Scientist: The target is an alphaproteobacterial protein of the polyketide cyclase / dehydrase and lipid transport family, possibly one domain of it: MAEVVVTQVVNAPLADLWHSWDNYDEIYRFNPVINQSPLLPGSAQTGIGAERICKHVDGKTYLKERIIGYQPQELIVVDIFDANIPLKKAIVTLDFKAMKDGRSRVTMRIGFTPKFGPLGWFMTPLIKSQFRKGLTELLSANATFVEKGVETHPKAAA

The starting design is a 72-residue minibinder: MSREAAIALVKLMIRLMLEHREDWVEFFEEIVDEAARRRGIYLTPAEIRAYAEQVWDGMLAGLYRTLRKLES

Folding the sequences together gives this model.
Amino acid sequence: MAEVVVTQVVNAPLADLWHSWDNYDEIYRFNPVINQSPLLPGSAQTGIGAERICKHVDGKTYLKERIIGYQPQELIVVDIFDANIPLKKAIVTLDFKAMKDGRSRVTMRIGFTPKFGPLGWFMTPLIKSQFRKGLTELLSANATFVEKGVETHPKAAA
Amino acid sequence: MSREAAIALVKLMIRLMLEHREDWVEFFEEIVDEAARRRGIYLTPAEIRAYAEQVWDGMLAGLYRTLRKLES
């Protein structure tokens, strides 16, 4: 299983950072590549078992995601259990910490297994590079959203 | 897979490695580092990089050999 890890310091209290992620159907407000993220039918608002669908700005890619680990203000673990991307398995872990200076920190980890056997393995470096770039942009946009209330919405496709 | 499709795939793989060399070399650095740690062998960052570049060179050479066989 391949893994990418990105950390972002946020100039805001831990509770504010936590709530931006705990509002589970609202990731579209700061995820630059997702334009909709509604809860699936019957889903709780958050916590273990909460489910959402993230719809990519390309109008074709989607990810259905379920919270499988949850510790308030410390941890959210998300299983990407149904998606039309070339991965067998993908697990996202969000770790949250308060810093002594009043700021907070989020660490986002994605563990994944590519589809298509040896070809998927060969493509791992490119997949990791794209994930690292995407997660870096996501966490930066999240920090702006938490610090300033400014939403980062995807540009309309040209 | 047709012969033409196999040629196109190998050419794509070569192009990706050449255009994104650093991404592949860093991936090979992780593999070299893990293999050394499992064996209790300490490698400096420079040694890890050197081995990873040799792996990159070897894989690229292998792809070119495969391409020559397909095109012959």

Where do they meet?

Colleague: All the structures and binding outcomes here come from computation, and none from measurement. The site is a helical, largely hydrophobic stretch of the target that includes Trp121, Phe122, Met123, Thr124, Pro125 and Lys128. Every residue we discuss with a number above 100 is the target's, and the rest are the binder's.

On the binder's first helix, Met13 and Met17 rest against Phe122, and Leu16 against Met123. The second helix brings in Asp23, Trp24, Phe27 and Glu30, and the third adds Met59. This design is our reference until a mutant beats it.

Scientist: What does Met59Phe do?

Colleague: Met59 lies against the target's Trp121 and Phe122. The mutant is a poorer predicted binder. It cannot be placed reliably on the target, so there are no new contacts to interpret. Perhaps a rigid ring adapts less easily than methionine in this particular design.

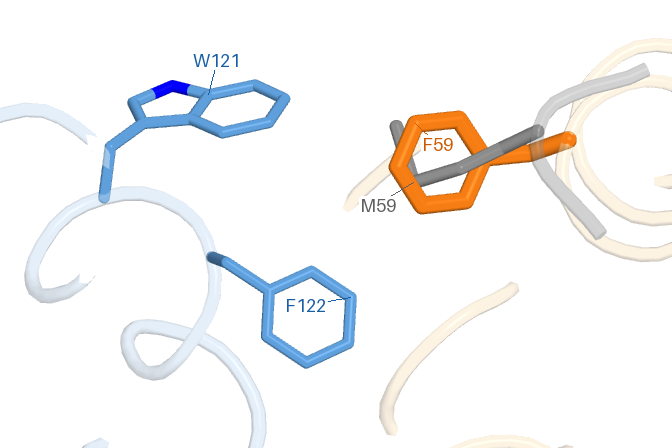
Met59Phe, with the old side chain in gray, the new one in orange, and the target's Trp121 and Phe122 in blue. Only one of the repeated predictions is pictured each time, with dashes for its possible hydrogen bonds; only those that persist from model to model count as bonds in the text.

Scientist: And Glu30Val with Ile31Val?

Colleague: Glu30 forms a salt bridge with the target's Lys128, while Ile31 only grazes Trp121. The modelled interaction gets much weaker, and the binding position becomes uncertain. Valine cannot pair with lysine, and two adjacent valines may also strain the helix.

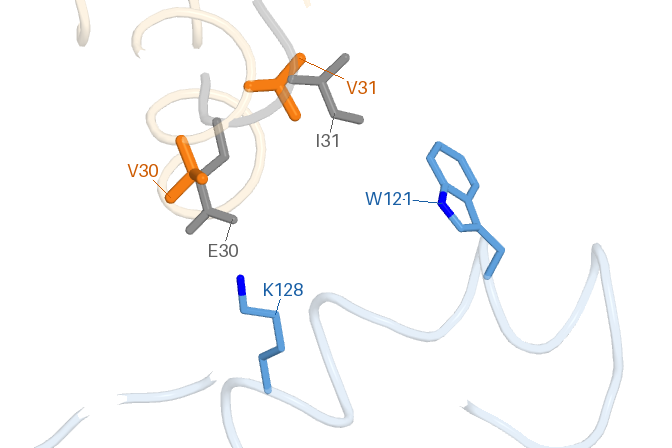
Glu30Val and Ile31Val beside the target's Trp121 and Lys128.

Scientist: What about Asp23Phe?

Colleague: Asp23 sits against the target's Pro125. The mutation is predicted to be very damaging, and no dependable arrangement emerges. A large aromatic ring may be too bulky for this spot.

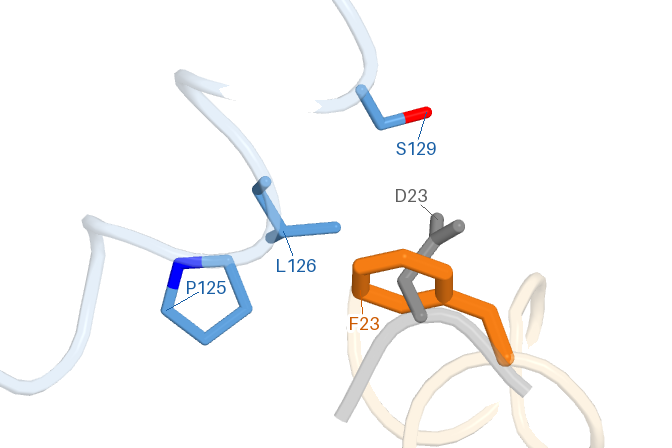
Asp23Phe near the target's Pro125, Leu126 and Ser129.

Scientist: How does Asp23Glu with Phe27Asn fare?

Colleague: Both old residues touch the target's Pro125, and Phe27 also covers Trp121 and Thr124. The pair is predicted to destabilize the complex greatly, leaving its geometry unclear. Trading a broad hydrophobic ring for a small amide is a plausible cause, though the longer acid at 23 may contribute.

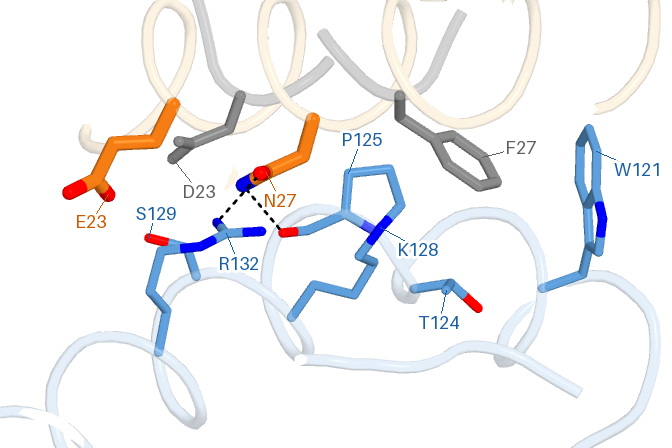
Asp23Glu and Phe27Asn with target residues including Trp121, Thr124 and Pro125.

Scientist: What happens with Trp24Ile and Glu30Ala?

Colleague: Trp24 donates a hydrogen bond to the target's backbone at Phe122 and presses against Phe122 and Pro125, while Glu30 pairs with Lys128. This is a far poorer predicted binder, with no trustworthy placement. Neither new side chain can make those polar interactions, so either loss could matter.

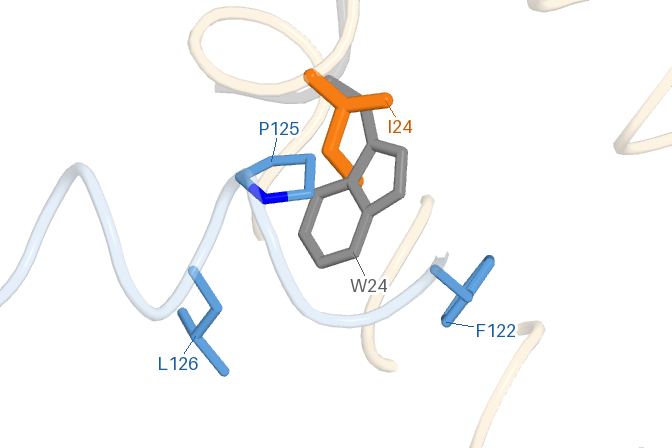
Trp24Ile, overlaid on the reference pose, with the target's Phe122, Pro125 and Leu126.

Scientist: And Phe28Leu together with Met59Leu?

Colleague: Phe28 just brushes the target's Trp121, and Met59 meets both Trp121 and Phe122. The modelled interaction gets weaker, and the pose is in doubt. Both positions stay hydrophobic, so shape may be the issue, at the interface or within the binder.

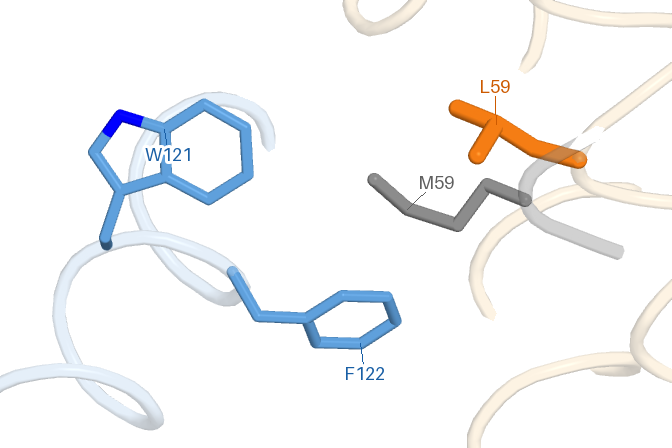
Met59Leu beside the target's Trp121 and Phe122.

Scientist: On the first helix, what does Leu16Glu do?

Colleague: Leu16 leans on the target's Met123. The mutation is predicted to be severely damaging, and the binder finds no convincing position. Burying a carboxylate against a nonpolar side chain means stripping away its water without offering a partner, which probably explains the result.

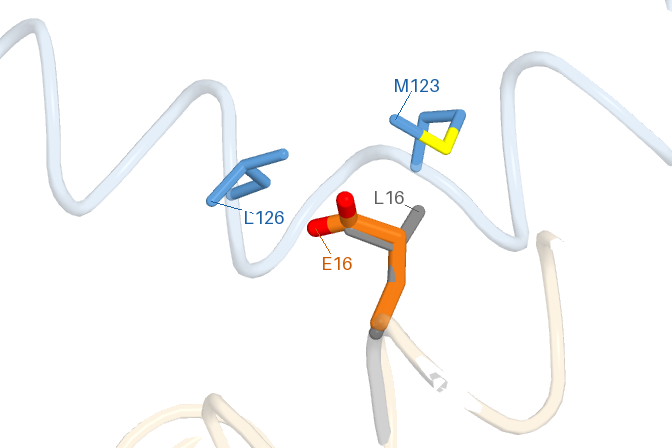
Leu16Glu, overlaid on the reference pose, near the target's Met123 and Leu126.

Scientist: What about Phe27Gln with Phe28Ile?

Colleague: Phe27 spans the target's Trp121, Thr124 and Pro125, whereas Phe28 has only a glancing contact with Trp121. The mutant is a much poorer predicted binder, and its contacts cannot be assigned. A polar residue at 27 is again a suspect, but the change at 28 could also disturb the binder's own packing.

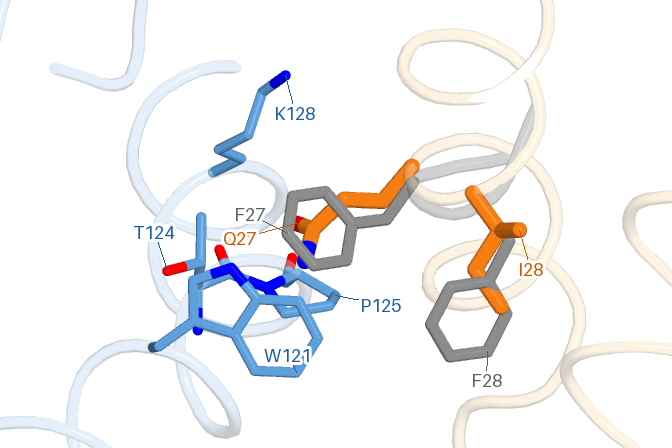
Phe27Gln and Phe28Ile, overlaid on the reference pose, with the target's Trp121, Thr124, Pro125 and Lys128.

Scientist: And Leu9Glu with Glu30Pro?

Colleague: Leu9 scarcely reaches the target's Leu119, and Glu30 holds the salt bridge to Lys128. Together the mutations are predicted to destabilize the complex badly, with no clear binding mode. Proline removes the charge and tends to break helices, while glutamate puts a charge where a hydrophobic residue sat. Either could be responsible.

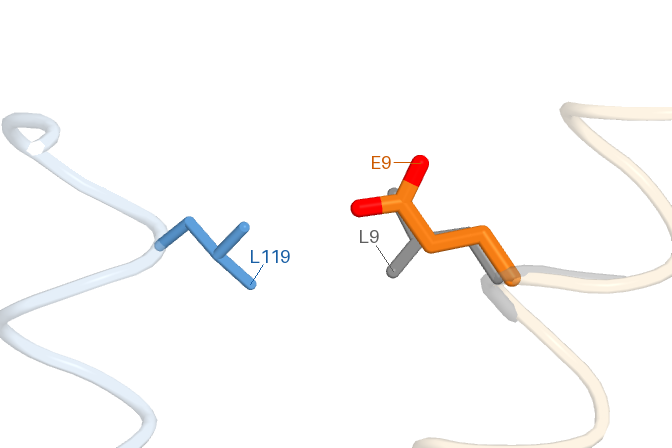
Leu9Glu, overlaid on the reference pose, near the target's Leu119.

Scientist: What does Trp24Tyr do?

Colleague: Trp24 makes the hydrogen bond to the target's Phe122 backbone and lies against Phe122 and Pro125. The mutant is a far better predicted binder and becomes the reference. Tyr24 keeps the hydrogen bond and both contacts, and adds Leu126. The binder's Leu16 also gains contacts with Phe122 and Leu126.

Tyrosine, like tryptophan, combines an aromatic face with a hydrogen-bond donor. Its slimmer ring probably lets the neighboring helix settle closer to the target.

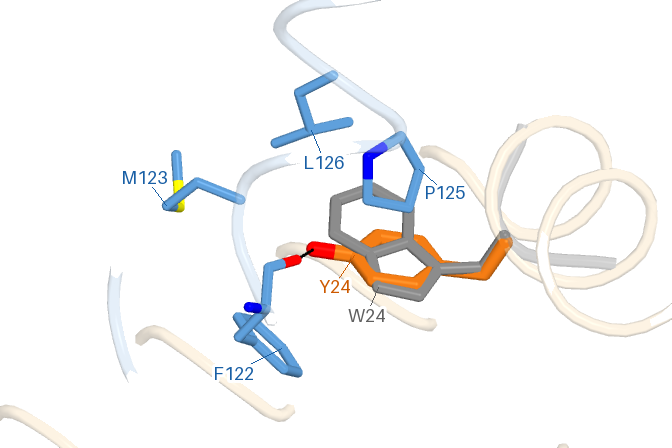
Trp24Tyr with the target's Phe122, Met123, Pro125 and Leu126.

Scientist: With Tyr24 in place, what about Asp23Leu and Met59Phe?

Colleague: In this reference, Asp23 touches the target's Pro125, and Met59 touches only Trp121. The pair is predicted to be advantageous, so both mutations join Tyr24 in the reference. Leu23 rests on Ser129, and Phe59 reaches both Trp121 and Phe122.

Removing a charge beside a hydrophobic patch may help, as may the cluster of aromatic rings. Met59Phe alone is predicted to harm the starting design, so either its effect depends on the other mutations or Leu23 outweighs its cost.

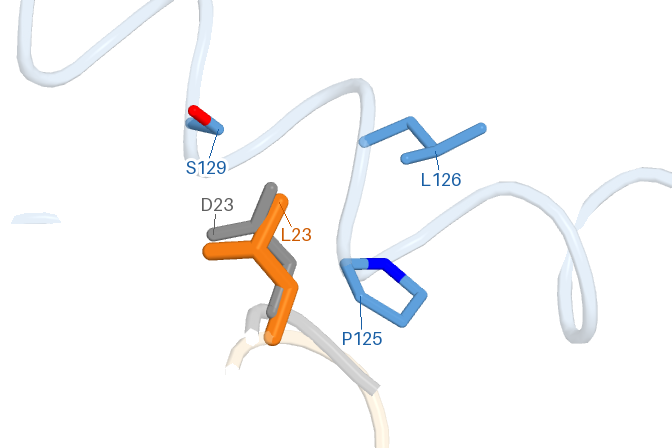
Asp23Leu near the target's Pro125, Leu126 and Ser129.

Scientist: How does Phe27Lys compare with that reference?

Colleague: Phe27 still covers the target's Trp121, Thr124 and Pro125. The modelled interaction gets much weaker, and no reliable pose remains. This time position 27 changes alone. A flexible, charged chain probably cannot replace the flat ring, and the target's nearby Lys128 may repel it.

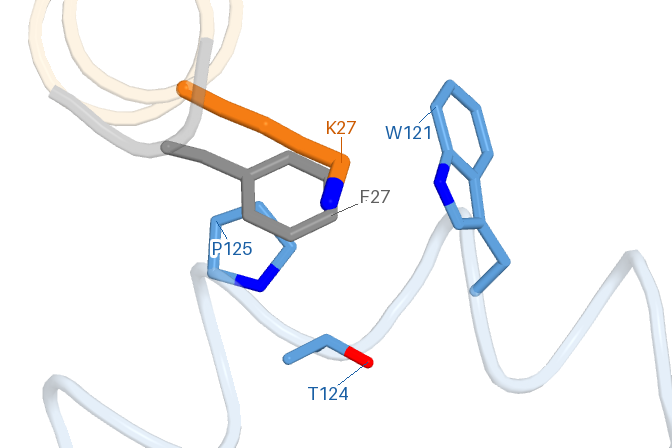
Phe27Lys beside the target's Trp121, Thr124 and Pro125.

Scientist: And Leu23Ala with Tyr24Ala?

Colleague: Leu23 meets the target's Ser129, while Tyr24 supplies the backbone hydrogen bond and contacts Phe122, Pro125 and Leu126. The double mutation is predicted to be highly damaging, leaving the placement unresolved. Two methyl groups presumably cannot fill that space, and neither can donate the hydrogen bond.

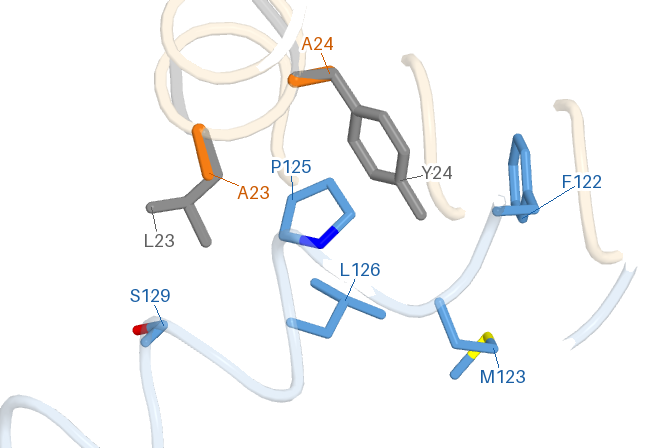
Leu23Ala and Tyr24Ala, overlaid on the reference pose, with target residues including Phe122, Pro125, Leu126 and Ser129.

Scientist: What happens with Leu23Ile and Ile31Val?

Colleague: Leu23 lies on the target's Ser129, and Ile31 now sits against Trp121. The mutant is a poorer predicted binder. Ile23 touches Pro125 and Leu126 instead, Val31 has no lasting contact with the target, and Phe27 loses Thr124. The different branching at 23 may shift the helix, or valine may be too short to reach Trp121.

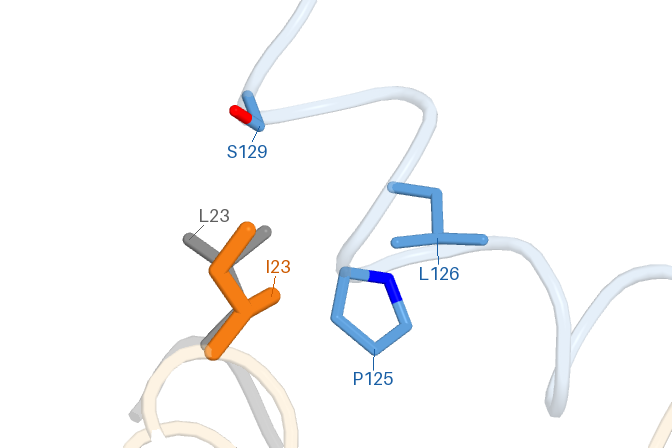
Leu23Ile with the target's Pro125, Leu126 and Ser129.

Scientist: What about His20Ala with Phe27Ser?

Colleague: His20, in the loop after the binder's first helix, rests against the target's Leu126, and Phe27 bridges Trp121, Thr124 and Pro125. These mutations are predicted to destabilize the complex strongly. Ala20 hardly reaches Leu126, and Ser27 keeps only Pro125. Both positions give up packing, so the cost may be shared.

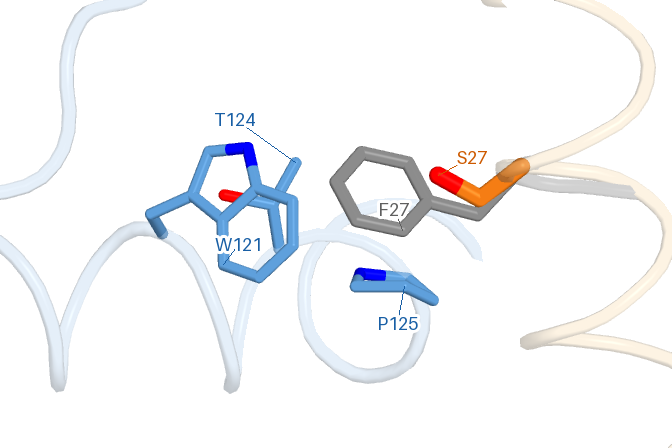
Phe27Ser near the target's Trp121, Thr124 and Pro125.

Scientist: And Phe27Leu?

Colleague: It replaces the same ring over the target's Trp121, Thr124 and Pro125. The result is a far poorer predicted binder. Leu27 retains Trp121 and Pro125 but loses Thr124. That modest change in contacts only partly explains so large an effect, but it suggests that the ring's breadth and flatness matter beyond its being hydrophobic.

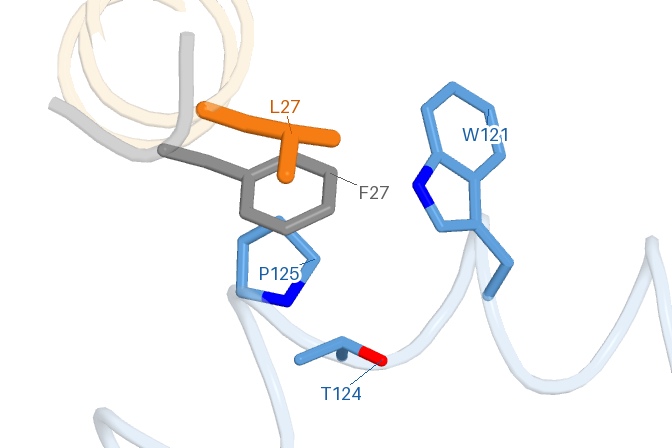
Phe27Leu with the target's Trp121, Thr124 and Pro125.

Scientist: What does Glu30Met do?

Colleague: Glu30 is still paired with the target's Lys128. The modelled interaction gets weaker, and Met30 only skims the lysine. Methionine suits a helix and is similar in length, so the missing salt bridge is the likeliest cause.

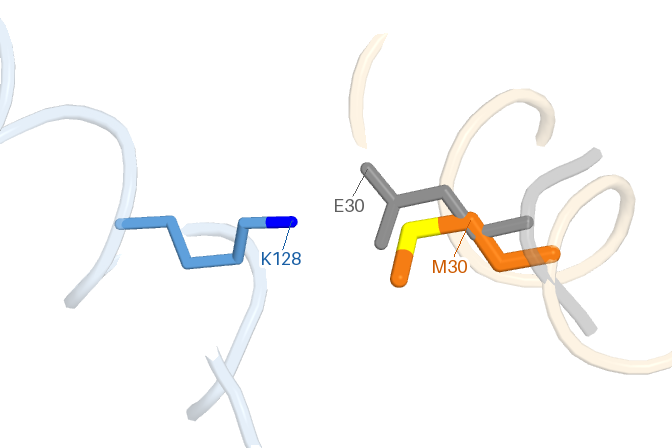
Glu30Met beside the target's Lys128.

Scientist: How does Leu23Pro with Glu30His fare?

Colleague: Leu23 contacts the target's Ser129, and Glu30 its Lys128. The combination is predicted to be very damaging. Pro23 lies against Pro125, and His30 makes no consistent contact with the target. Losing the charge pair probably contributes, and proline may also distort the start of the second helix.

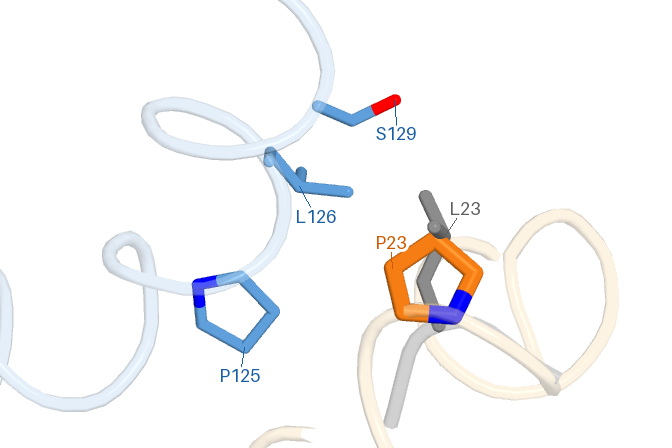
Leu23Pro near the target's Pro125, Leu126 and Ser129.

Scientist: And Tyr24Val?

Colleague: Tyr24 bonds to the target's Phe122 backbone and nestles among Phe122, Pro125 and Leu126. The mutant is a much poorer predicted binder, with no credible position on the target. Valine has neither the ring's reach nor a side-chain donor, and both losses probably count.

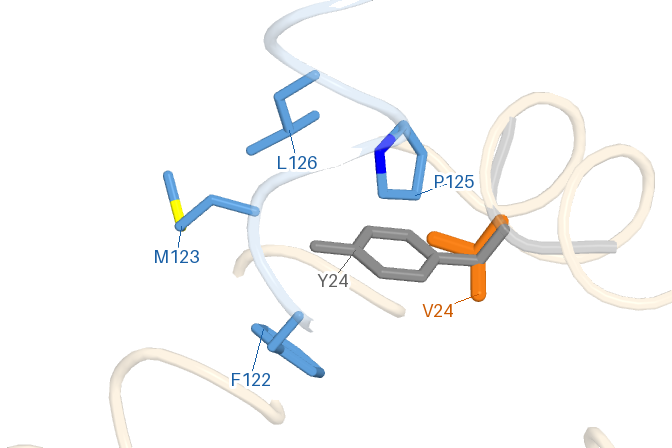
Tyr24Val, overlaid on the reference pose, with the target's Phe122, Met123, Pro125 and Leu126.

Scientist: Which design is best overall?

Colleague: The one carrying Asp23Leu, Trp24Tyr and Met59Phe. It is a far better predicted binder than the starting design, and its interface is modelled with confidence. Its sequence is: MSREAAIALVKLMIRLMLEHRELYVEFFEEIVDEAARRRGIYLTPAEIRAYAEQVWDGFLAGLYRTLRKLES

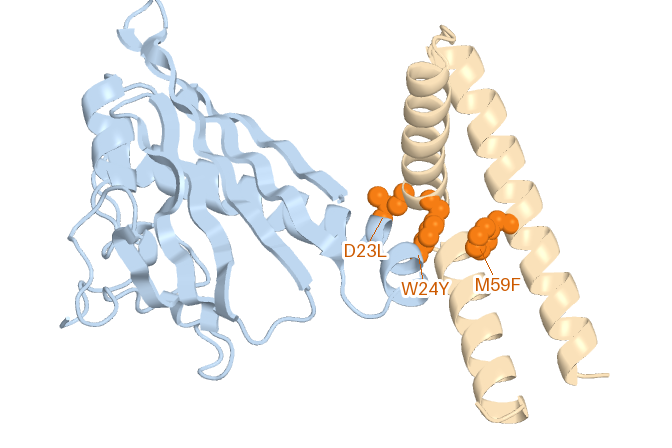
The whole final complex, with the target in pale blue, the binder in pale orange, and the side chains changed by Asp23Leu, Trp24Tyr and Met59Phe as orange spheres.

Scientist: So what does this target want from a binder?

Colleague: The predictions favor a close-fitting hydrophobic surface over the target's Trp121 to Leu126, built around two aromatic residues. At binder position 24 they favor tyrosine, which packs against the site while donating a hydrogen bond to the Phe122 backbone. At 27 they favor phenylalanine, broad enough to span Trp121, Thr124 and Pro125. Beside this patch, they favor glutamate at 30 to pair with Lys128.

Around that core, the binder's Met13, Leu16 and Met17 gather on Phe122, His20 covers Leu126, and Ile31 meets Trp121, although of these only Leu16 is mutated on its own. Leu23 and Phe59 are favored as a pair in the presence of Tyr24.

The predictions argue against an acid at 16, a small aliphatic residue at 24, lysine or even leucine at 27, and removing the charge at 30. Phenylalanine at 23 is also disfavored, at least in the starting design. Small polar residues at 27 and prolines in the second helix look risky too, though they appear only alongside other mutations.